The target is a PAS domain-containing protein: MEKAEVIKAFHLMWDNYPESAMLIDKKRNIIAANKVAPSTGRIEGNKCALVEPLEQHKGCRAEEAWKNGEASYRKKVGKLGDVVSFWIPVDGYPDYLVHFSVGSIQKYEYNV

The starting antibody Fv, with its heavy chain (HC) and light chain (LC) each numbered sequentially: VH: QVQLQQSGPDVVRPGVSVKISCKGSGYTFTDTYVHWVKQSHAKSLEWIGVIRAGDGFTKYNQKFKGKAAITVDKSSSTAYLELARLTSEDSAIYYCASNLIFTLMSYWGQGTSVTVSS VL: DIVLTQSPATLSVTPGDSVSLSCRASQTIYEALHWYQQKSHESPRLLIKYAKTLESGIPSRFSGSGSGTDFTLSINSVETEDFGMYFCQQVYKVPLTFGAGTKLELK

Predicted complex (target, then binder):
């Protein structure tokens, strides 16, 4: 019941996000993924570590987010330039994080 | 050219195990995922599982846990599927399939026929 | 597990006909669906990825449509080389699953 509510809320808020977004648990299971996520290999029922680049799992900030109860982030250079990844605790549901990136599958330009 | 070359057909007795190979060429093997797929006698395809060639991390269809074991040998660019305690239900064609992305299977081996015969 | 139901099971056509093959998912999979062709004695060949995107090297007479639970593979003007089995596959949730297939055969 509680898990199902978080999954429903995740899809309600993240399905139209234009990059990959995932709901993950403390064991790093992907328990929900948004519309775009499958195109990057990120799907429900998988481990986050299996679908991330080999060298990226060392840079994961999920434990920091759980420990502090606050969003954590990491910036790196990706295929299209800078990528910022976030791990955001789900308020009221401390066993879950939303994990997403900005700049991973598209480049964002300044408005003129 | 990307190619996946599988080992030849096996005819085996019930209760033994078989190990099928899938050798990749024409690409960087360690950047890929190698999936294994079962096709029973003109029937639908069943996903067995996958291995990430670079570090050997696996994910299995729960249906095949205890039956199938997927491994790689990076030095030979070869993935393996081992099937244990074979029964007549294991008689099928087994395919390897690969891509850089977990959710795609763009390149397929030619298939390996396994026949379990008493 | 997500079940994919393909219909019809068999489709008998004459070269030049245009056809549509159906794949229905037991739950929404958005656009996380692939289509494969398998000719007699061959391995599967990826045709359409993510419901609508034609794989490189696949003839433009093939197209895909749909989202959610209902998906269609269309072949505009069937050629003799197109006869064989067509499978859909969902890539939304582990385990990855396939439909039972539609056989496209000469009438």
């Amino acid at each position: 019941m509680e898990k199902a509510e978080v999954i429903k809320a995740f899809h309600l808020m993240w399905d139209n996000y234009p990059e990959s977004a995932m709901l993950i648990d403390k064991k790093r299971n992907i328990i929900a993924a948004n519309k775009v996520a499958p195109s990057t290999g990120r799907i429900e029922g998988n481990k986050c570590a299996l679908v991330e680049p080999l060298e990226q799992h060392k840079g994961c900030r999920a434990e920091e987010a759980w420990k502090n109860g606050e969003a954590s982030y990491r910036k790196k250079v990706g295929k299209l330039g800078d990528v910022v990844s976030f791990w955001i605790p789900v308020d009221g549901y401390p066993d879950y994080l939303v994990h997403f990136s900005v700049g991973s599958i598209q480049k964002y330009e300044y408005n003129v | 050219q990307v190619q996946l070359q599988q080992s030849g057909p096996d005819v085996v007795r019930p209760g033994v195990s078989v190990k099928i190979s899938c050798k990749g060429s024409g690409y960087t093997f360690t950047d890929t995922y190698v999936h294994w797929v079962k096709q029973s006698h003109a029937k639908s395809l069943e996903w067995i599982g996958v291995i990430r060639a670079g570090d050997g991390f696996t994910k299995y269809n729960q249906k095949f846990k205890g039956k199938a074991a997927i491994t790689v040998d990076k030095s030979s660019s070869t993935a393996y599927l081992e099937l244990a305690r074979l029964t007549s239900e294991d008689s099928a064609i087994y395919y390897c399939a690969s891509n850089l992305i977990f959710t795609l299977m763009s390149y397929w081996g030619q298939g390996t026929s396994v026949t379990v015969s008493s | 597990d997500i079940v994919l139901t393909q219909s019809p099971a068999t489709l008998s056509v004459t070269p030049g006909d245009s056809v549509s093959l159906s794949c229905r998912a037991s739950q929404t999979i958005y656009e996380a669906l692939h289509w494969y062709q398998q000719k007699s004695h061959e391995s599967p060949r990826l045709l359409i990825k993510y419901a609508k995107t034609l794989e490189s090297g696949i003839p433009s007479r093939f197209s895909g449509s749909g989202s959610g639970t209902d998906f269609t593979l269309s072949i505009n003007s069937v050629e003799t080389e197109d006869f064989g089995m067509y499978f859909c596959q969902q890539v939304y949730k582990v385990p990855l699953t396939f439909g039972a297939g539609t056989k496209l055969e000469l009438k």

Every structure and binding call here is predicted rather than measured.

Honestly, the HC F57W mutant looks like a big step backward in predicted binding. In the starting design, HC Phe57 sits in CDR-H2 and rests against the target's Lys47 and Leu50. With tryptophan there, the antibody has no reliable placement on the target, perhaps because the larger ring doesn't fit. The starting design remains the parent sequence.

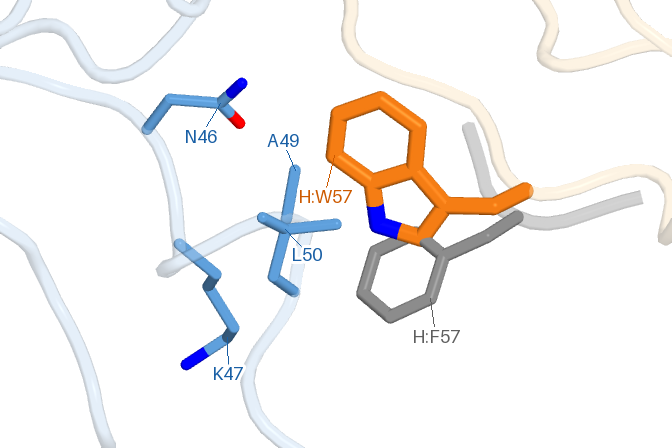
HC F57W, with the old side chain in gray, the new one in orange, and target Asn46, Lys47, Ala49 and Leu50 in blue. Dashes in these pictures mark polar contacts in a single prediction; the text goes by what most predictions agree on, which may be fewer bonds.

For HC F57I with LC Y92F, the predicted call is better. HC Ile57 lets go of target Lys47 but keeps Leu50, a natural partner for a branched hydrophobic side chain. In CDR-L3, LC Phe92 loses the tyrosine's backbone hydrogen bond to target Glu44, and LC Val94 slips off target Asn46. These losses don't explain the gain, and neither mutation can take sole credit. Both join the parent sequence.

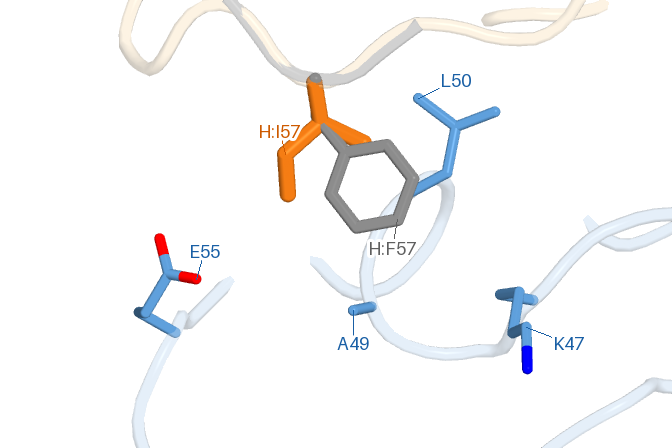
HC F57I beside target Lys47, Ala49, Leu50 and Glu55.

HC K59N, LC Y30E and LC V91Y versus the parent sequence: a large predicted advantage to the parent. HC Asn59 gains a hydrogen bond to target Asn46 but gives up Leu50. LC Glu30 loses the tyrosine's hydrogen bond to target Asp15, which may repel the new negative charge. LC Tyr91 leans on target Pro38, while HC Thr103 loses its bond to that proline's backbone. Any of these could contribute.

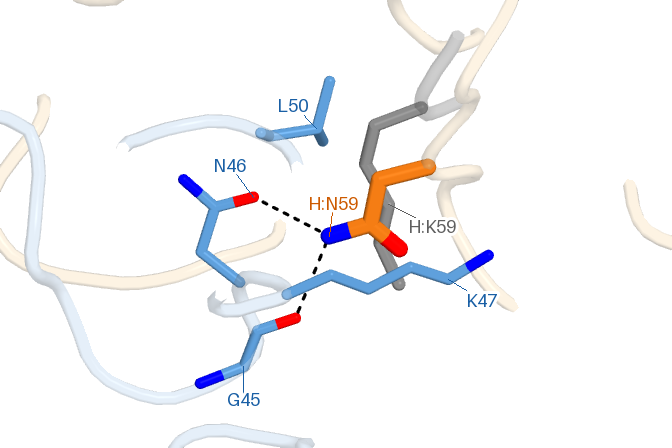
HC K59N with target Gly45, Asn46, Lys47 and Leu50.

The LC V94S mutant looks like an improvement in the prediction. This CDR-L3 position keeps its backbone hydrogen bond with target Glu44 and its contact with Gly45, while trading a nonpolar contact with Ile43 for a hydrogen bond to Asn46. A small hydroxyl probably suits this polar stretch of target loop better than valine does. The serine is carried forward.

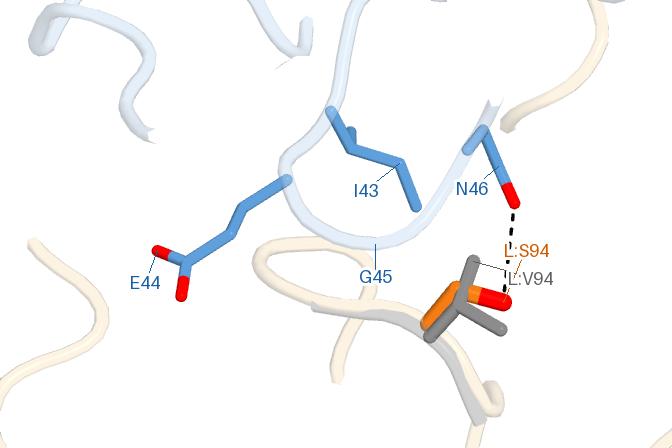
LC V94S along target Ile43, Glu44, Gly45 and Asn46.

For HC R52K with HC D55F, the computed call is no real difference. Like the arginine, HC Lys52 hydrogen-bonds to the backbone of target Ala49, Leu50 and Glu52, around a helix end where carbonyls can welcome a positive charge. It loses touch with target Leu54, but HC Phe55 meets that leucine just as the aspartate does. These CDR-H2 roles seem largely preserved, and the parent sequence stays.

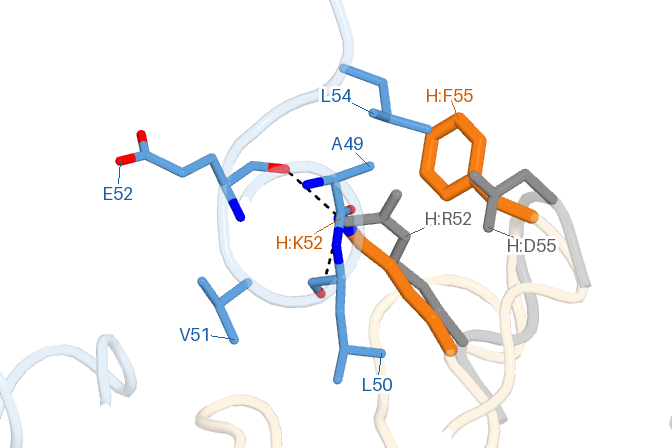
HC R52K and D55F near target Ala49, Leu50, Glu52 and Leu54.

HC S106N versus the parent sequence: a predicted tie. Neither serine nor asparagine makes lasting contact with the target from this CDR-H3 position, so the swap probably has little to act on. It is not kept.

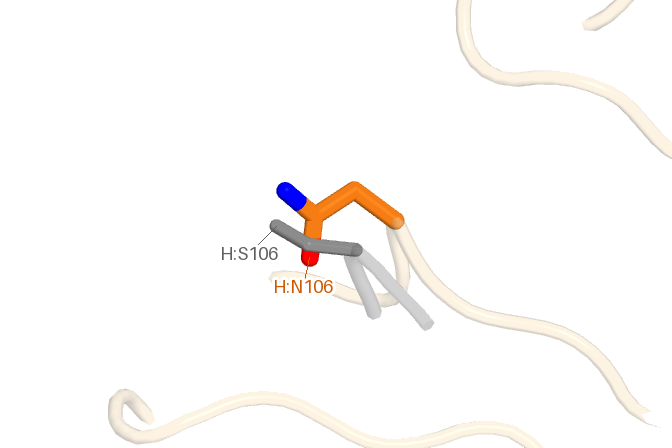
HC S106N, with no target residue close enough to draw.

The variant with HC R52L, HC G54D and LC F92L looks like a major setback in modelled binding. It yields no trustworthy complex, leaving only the old contacts as clues. HC Gly54 and LC Phe92 merely graze the target, whereas HC Arg52 donates hydrogen bonds that a leucine side chain cannot. Losing those is a plausible cause, though the mutations aren't separated here. All are dropped.

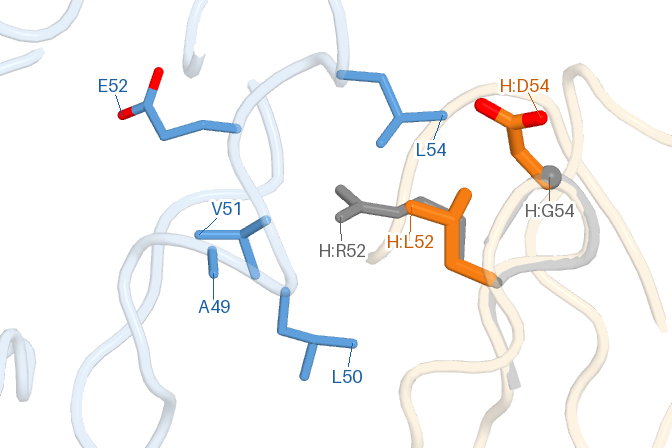
HC R52L and G54D laid onto the parent's pose, near target Ala49, Leu50, Glu52 and Leu54.

For HC T32V, HC L100K and LC Y30L, the predicted call is better. Neither HC position holds on to the target before or after. In CDR-L1, LC Leu30 stays against target Asp15 and Lys35 without the tyrosine's hydrogen bond, so that bond appears dispensable. Meanwhile, LC Glu31 reaches target Lys35, and HC Thr103 settles against target Pro38 and Ile43. The loops may be seating more snugly, but credit belongs to the set, and all three enter the parent sequence.

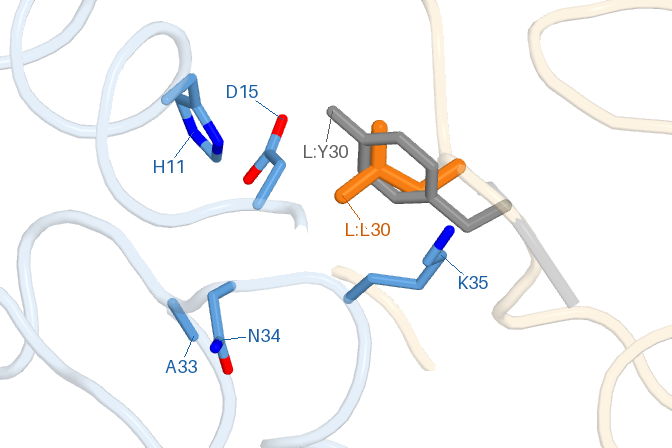
LC Y30L among target His11, Asp15, Ala33, Asn34 and Lys35.

HC F102W with LC L96T versus the parent sequence: the prediction strongly favors the parent. In CDR-H3, HC Phe102 spans target Gly41, Ile43, Asn46, Leu50 and Val51, and tryptophan loses Gly41 and Asn46. LC Thr96 gives up the leucine's faint touch on target Ile43, which HC Thr103 also leaves. Extra bulk or added polarity could be unsettling this largely hydrophobic patch. Neither mutation stays.

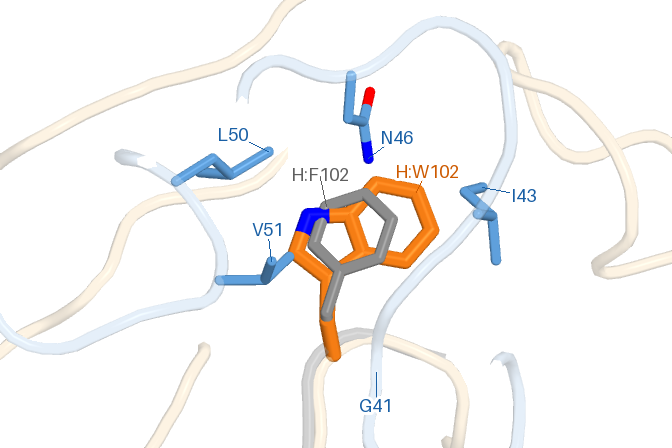
HC F102W with target Gly41, Ile43, Asn46, Leu50 and Val51.

Honestly, the LC K93Y mutant looks like a step backward for predicted binding. LC Lys93 in CDR-L3 lies against target Glu44 and forms a salt bridge with it. Tyrosine preserves the contact but has no positive charge to offer, which likely accounts for the decline. The lysine stays.

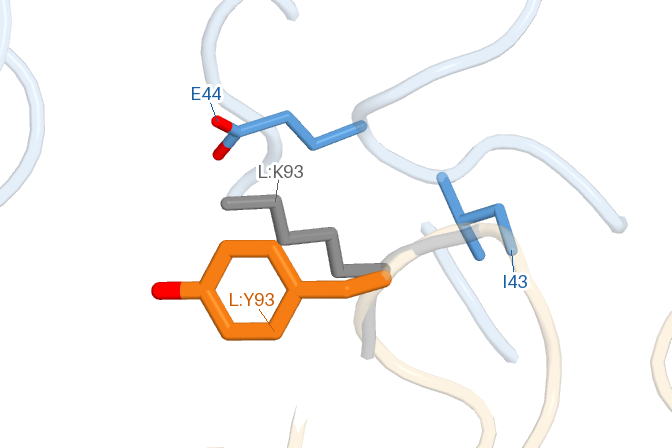
LC K93Y beside target Ile43 and Glu44.

For HC Y33E with LC K93H, the computed call is much worse, and no dependable binding arrangement emerges. In the parent sequence, HC Tyr33 of CDR-H1 presses against target Leu50 and hydrogen-bonds to its backbone. Glutamate would put a charge beside that greasy side chain, while a mostly neutral histidine would be a poor salt-bridge partner for target Glu44. Either could hurt, and both are discarded.

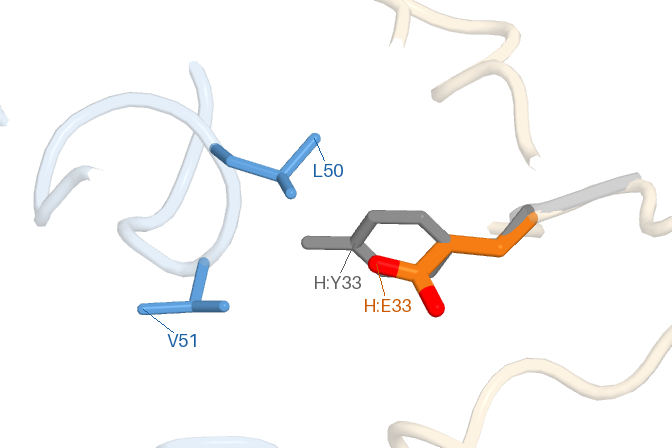
HC Y33E laid onto the parent's pose, beside target Leu50 and Val51.

HC Y33V versus the parent sequence: predicted advantage to the parent. Valine loses both the hydrogen bond and the contact with target Leu50. The effect spreads to CDR-H3, where HC Phe102 leaves target Gly41 and Leu50, and HC Thr103 leaves target Ile43. Hydrophobicity alone seems insufficient without the tyrosine's reach or hydroxyl, and HC Tyr33 is retained.

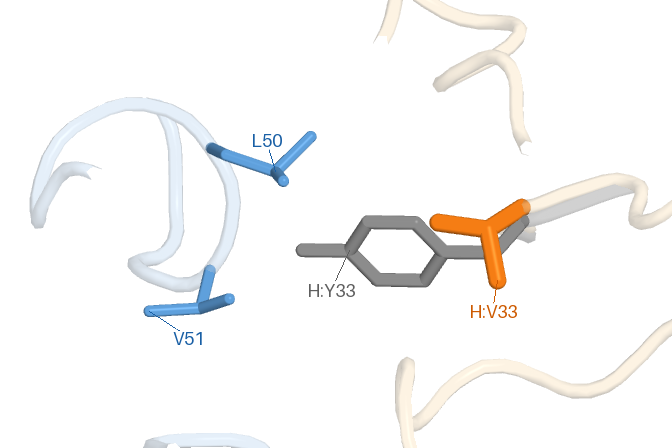
HC Y33V next to target Leu50 and Val51.

The LC A32Y mutant looks like a long step backward in the prediction. LC Ala32 in CDR-L1 tucks against target Pro38. Tyrosine keeps that contact, adds target Ser39, and hydrogen-bonds to the backbone of Lys35 and Val36. However, HC Thr103 no longer nestles against target Pro38 and Ile43, and LC Leu30 loses target Asp15. The big ring may wedge its neighbors away, costing more than its new bonds repay. Alanine stays.

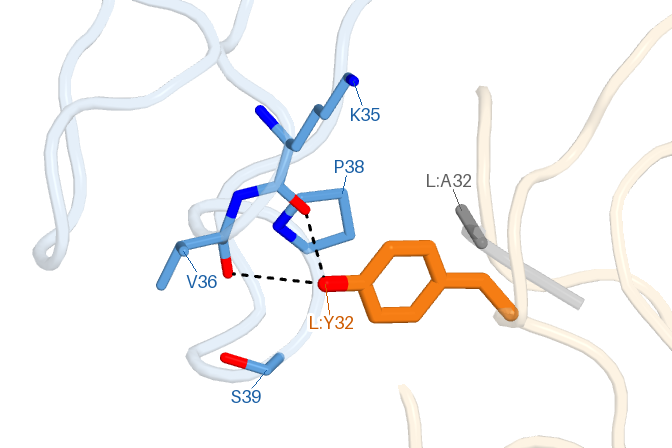
LC A32Y with target Lys35, Val36, Pro38 and Ser39.

For HC R52M, HC I101Y and LC F92S, the predicted call is far worse, with no convincing complex to inspect. Methionine cannot reproduce the hydrogen bonds of HC Arg52. HC Ile101 only skims the target from Pro38 to Gly41, where tyrosine might crowd it. LC Phe92, which in the current parent has regained the backbone bond to target Glu44, also loses its ring. The blame can't be divided, and none is kept.

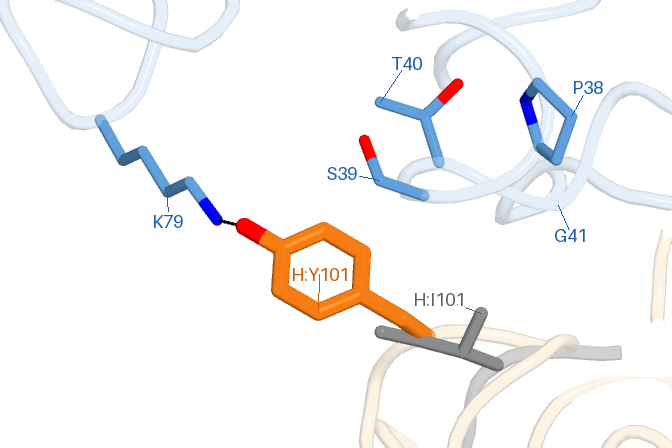
HC I101Y near target Pro38, Ser39, Thr40, Gly41 and Lys79.

HC T30F versus the parent sequence: a tie in computed binding. HC Thr30 in CDR-H1 has no consistent target contact, while phenylalanine reaches target Leu54. That hydrophobic touch may be too peripheral to matter, and the parent sequence is unchanged.

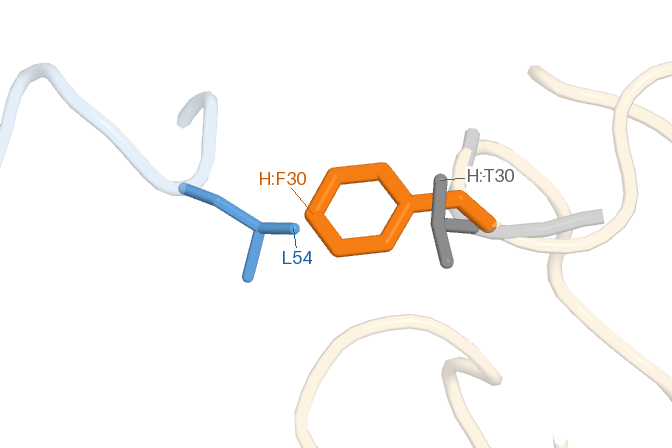
HC T30F beside target Leu54.

The variant with HC T103I, LC L30V and LC Y50E looks like a large loss in predicted binding, and its position on the target is unresolved. HC Thr103 and LC Tyr50 of CDR-L2 both hydrogen-bond to the backbone of target Pro38, and neither isoleucine nor a charged glutamate has a side-chain donor to offer. LC Val30 might also fall short of target Asp15 and Lys35. With no single cause isolated, all three are left behind.

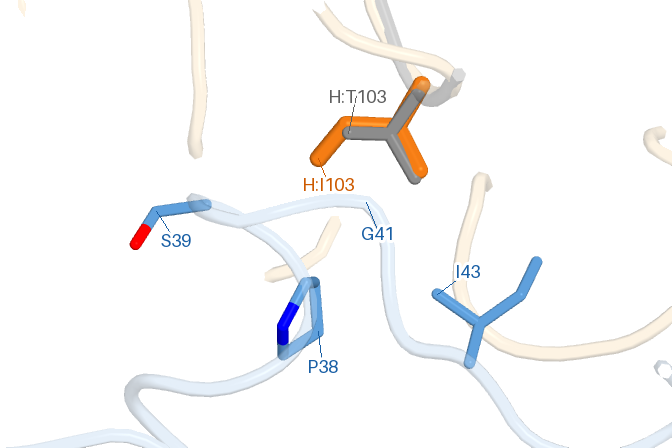
HC T103I laid onto the parent's pose, near target Pro38, Ser39, Gly41 and Ile43.

For HC Y33F, HC F102L and LC L96F, the modelled call is much worse, again without a credible placement. HC Phe33 lacks the hydroxyl for bonding to the backbone of target Leu50, HC Leu102 offers less surface than the ring it replaces, and LC Phe96 adds bulk near target Ile43. This variant alone can't tell those effects apart, and the parent sequence stands.

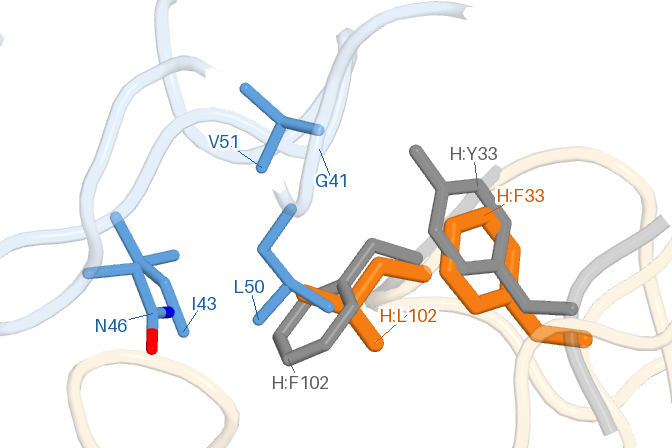
HC F102L and Y33F with target Gly41, Ile43, Asn46, Leu50 and Val51.

HC F102L alone versus the parent sequence: a predicted tie. Leucine holds target Leu50 and Val51 while releasing Gly41, Ile43 and Asn46, and HC Thr103 also loses Ile43. The released contacts therefore seem expendable. This suggests that the previous variant's trouble comes from HC Y33F, LC L96F or the combination. The phenylalanine stays.

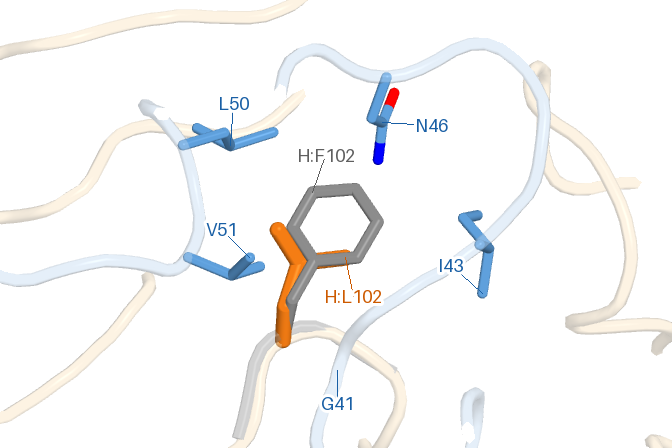
HC F102L beside target Gly41, Ile43, Asn46, Leu50 and Val51.

The best design carries HC T32V, F57I and L100K, together with LC Y30L, Y92F and V94S. It is predicted to bind far better than the starting antibody, with a confidently modelled interface.

Its sequence is: VH: QVQLQQSGPDVVRPGVSVKISCKGSGYTFTDVYVHWVKQSHAKSLEWIGVIRAGDGITKYNQKFKGKAAITVDKSSSTAYLELARLTSEDSAIYYCASNKIFTLMSYWGQGTSVTVSS VL: DIVLTQSPATLSVTPGDSVSLSCRASQTILEALHWYQQKSHESPRLLIKYAKTLESGIPSRFSGSGSGTDFTLSINSVETEDFGMYFCQQVFKSPLTFGAGTKLELK

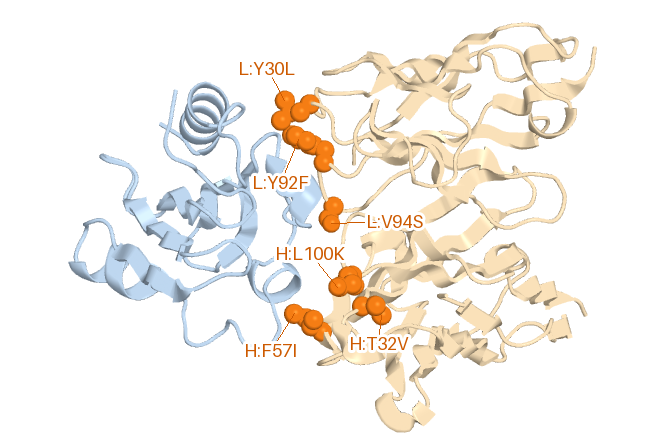
The final complex, with the target in pale blue, the antibody in pale orange, and side chains that differ from the start as orange spheres.

The predictions favor a binder that surrounds target Leu50 with hydrophobic surface while hydrogen-bonding to the nearby backbone. That means tyrosine at HC 33, a long positive donor such as arginine or lysine at HC 52, and phenylalanine or leucine at HC 102. The best design completes this patch with HC Ile57 and Lys59.

Along the target loop from Glu44 to Asn46, the predictions prefer a positive charge at LC 93 and a small polar serine at LC 94. Around target Pro38, they favor a tiny side chain at LC 32, and the best design keeps the hydroxyl donors HC Thr103 and LC Tyr50, although those are only changed together.

The clearest things to avoid are tryptophan at HC 57, tyrosine at LC 32, valine at HC 33 and losing the salt bridge to target Glu44. Nonpolar replacements for HC Arg52 are also suspect, though they only appear alongside other mutations. Extra contacts alone don't guarantee better predicted binding, especially when a larger side chain makes them at its neighbors' expense.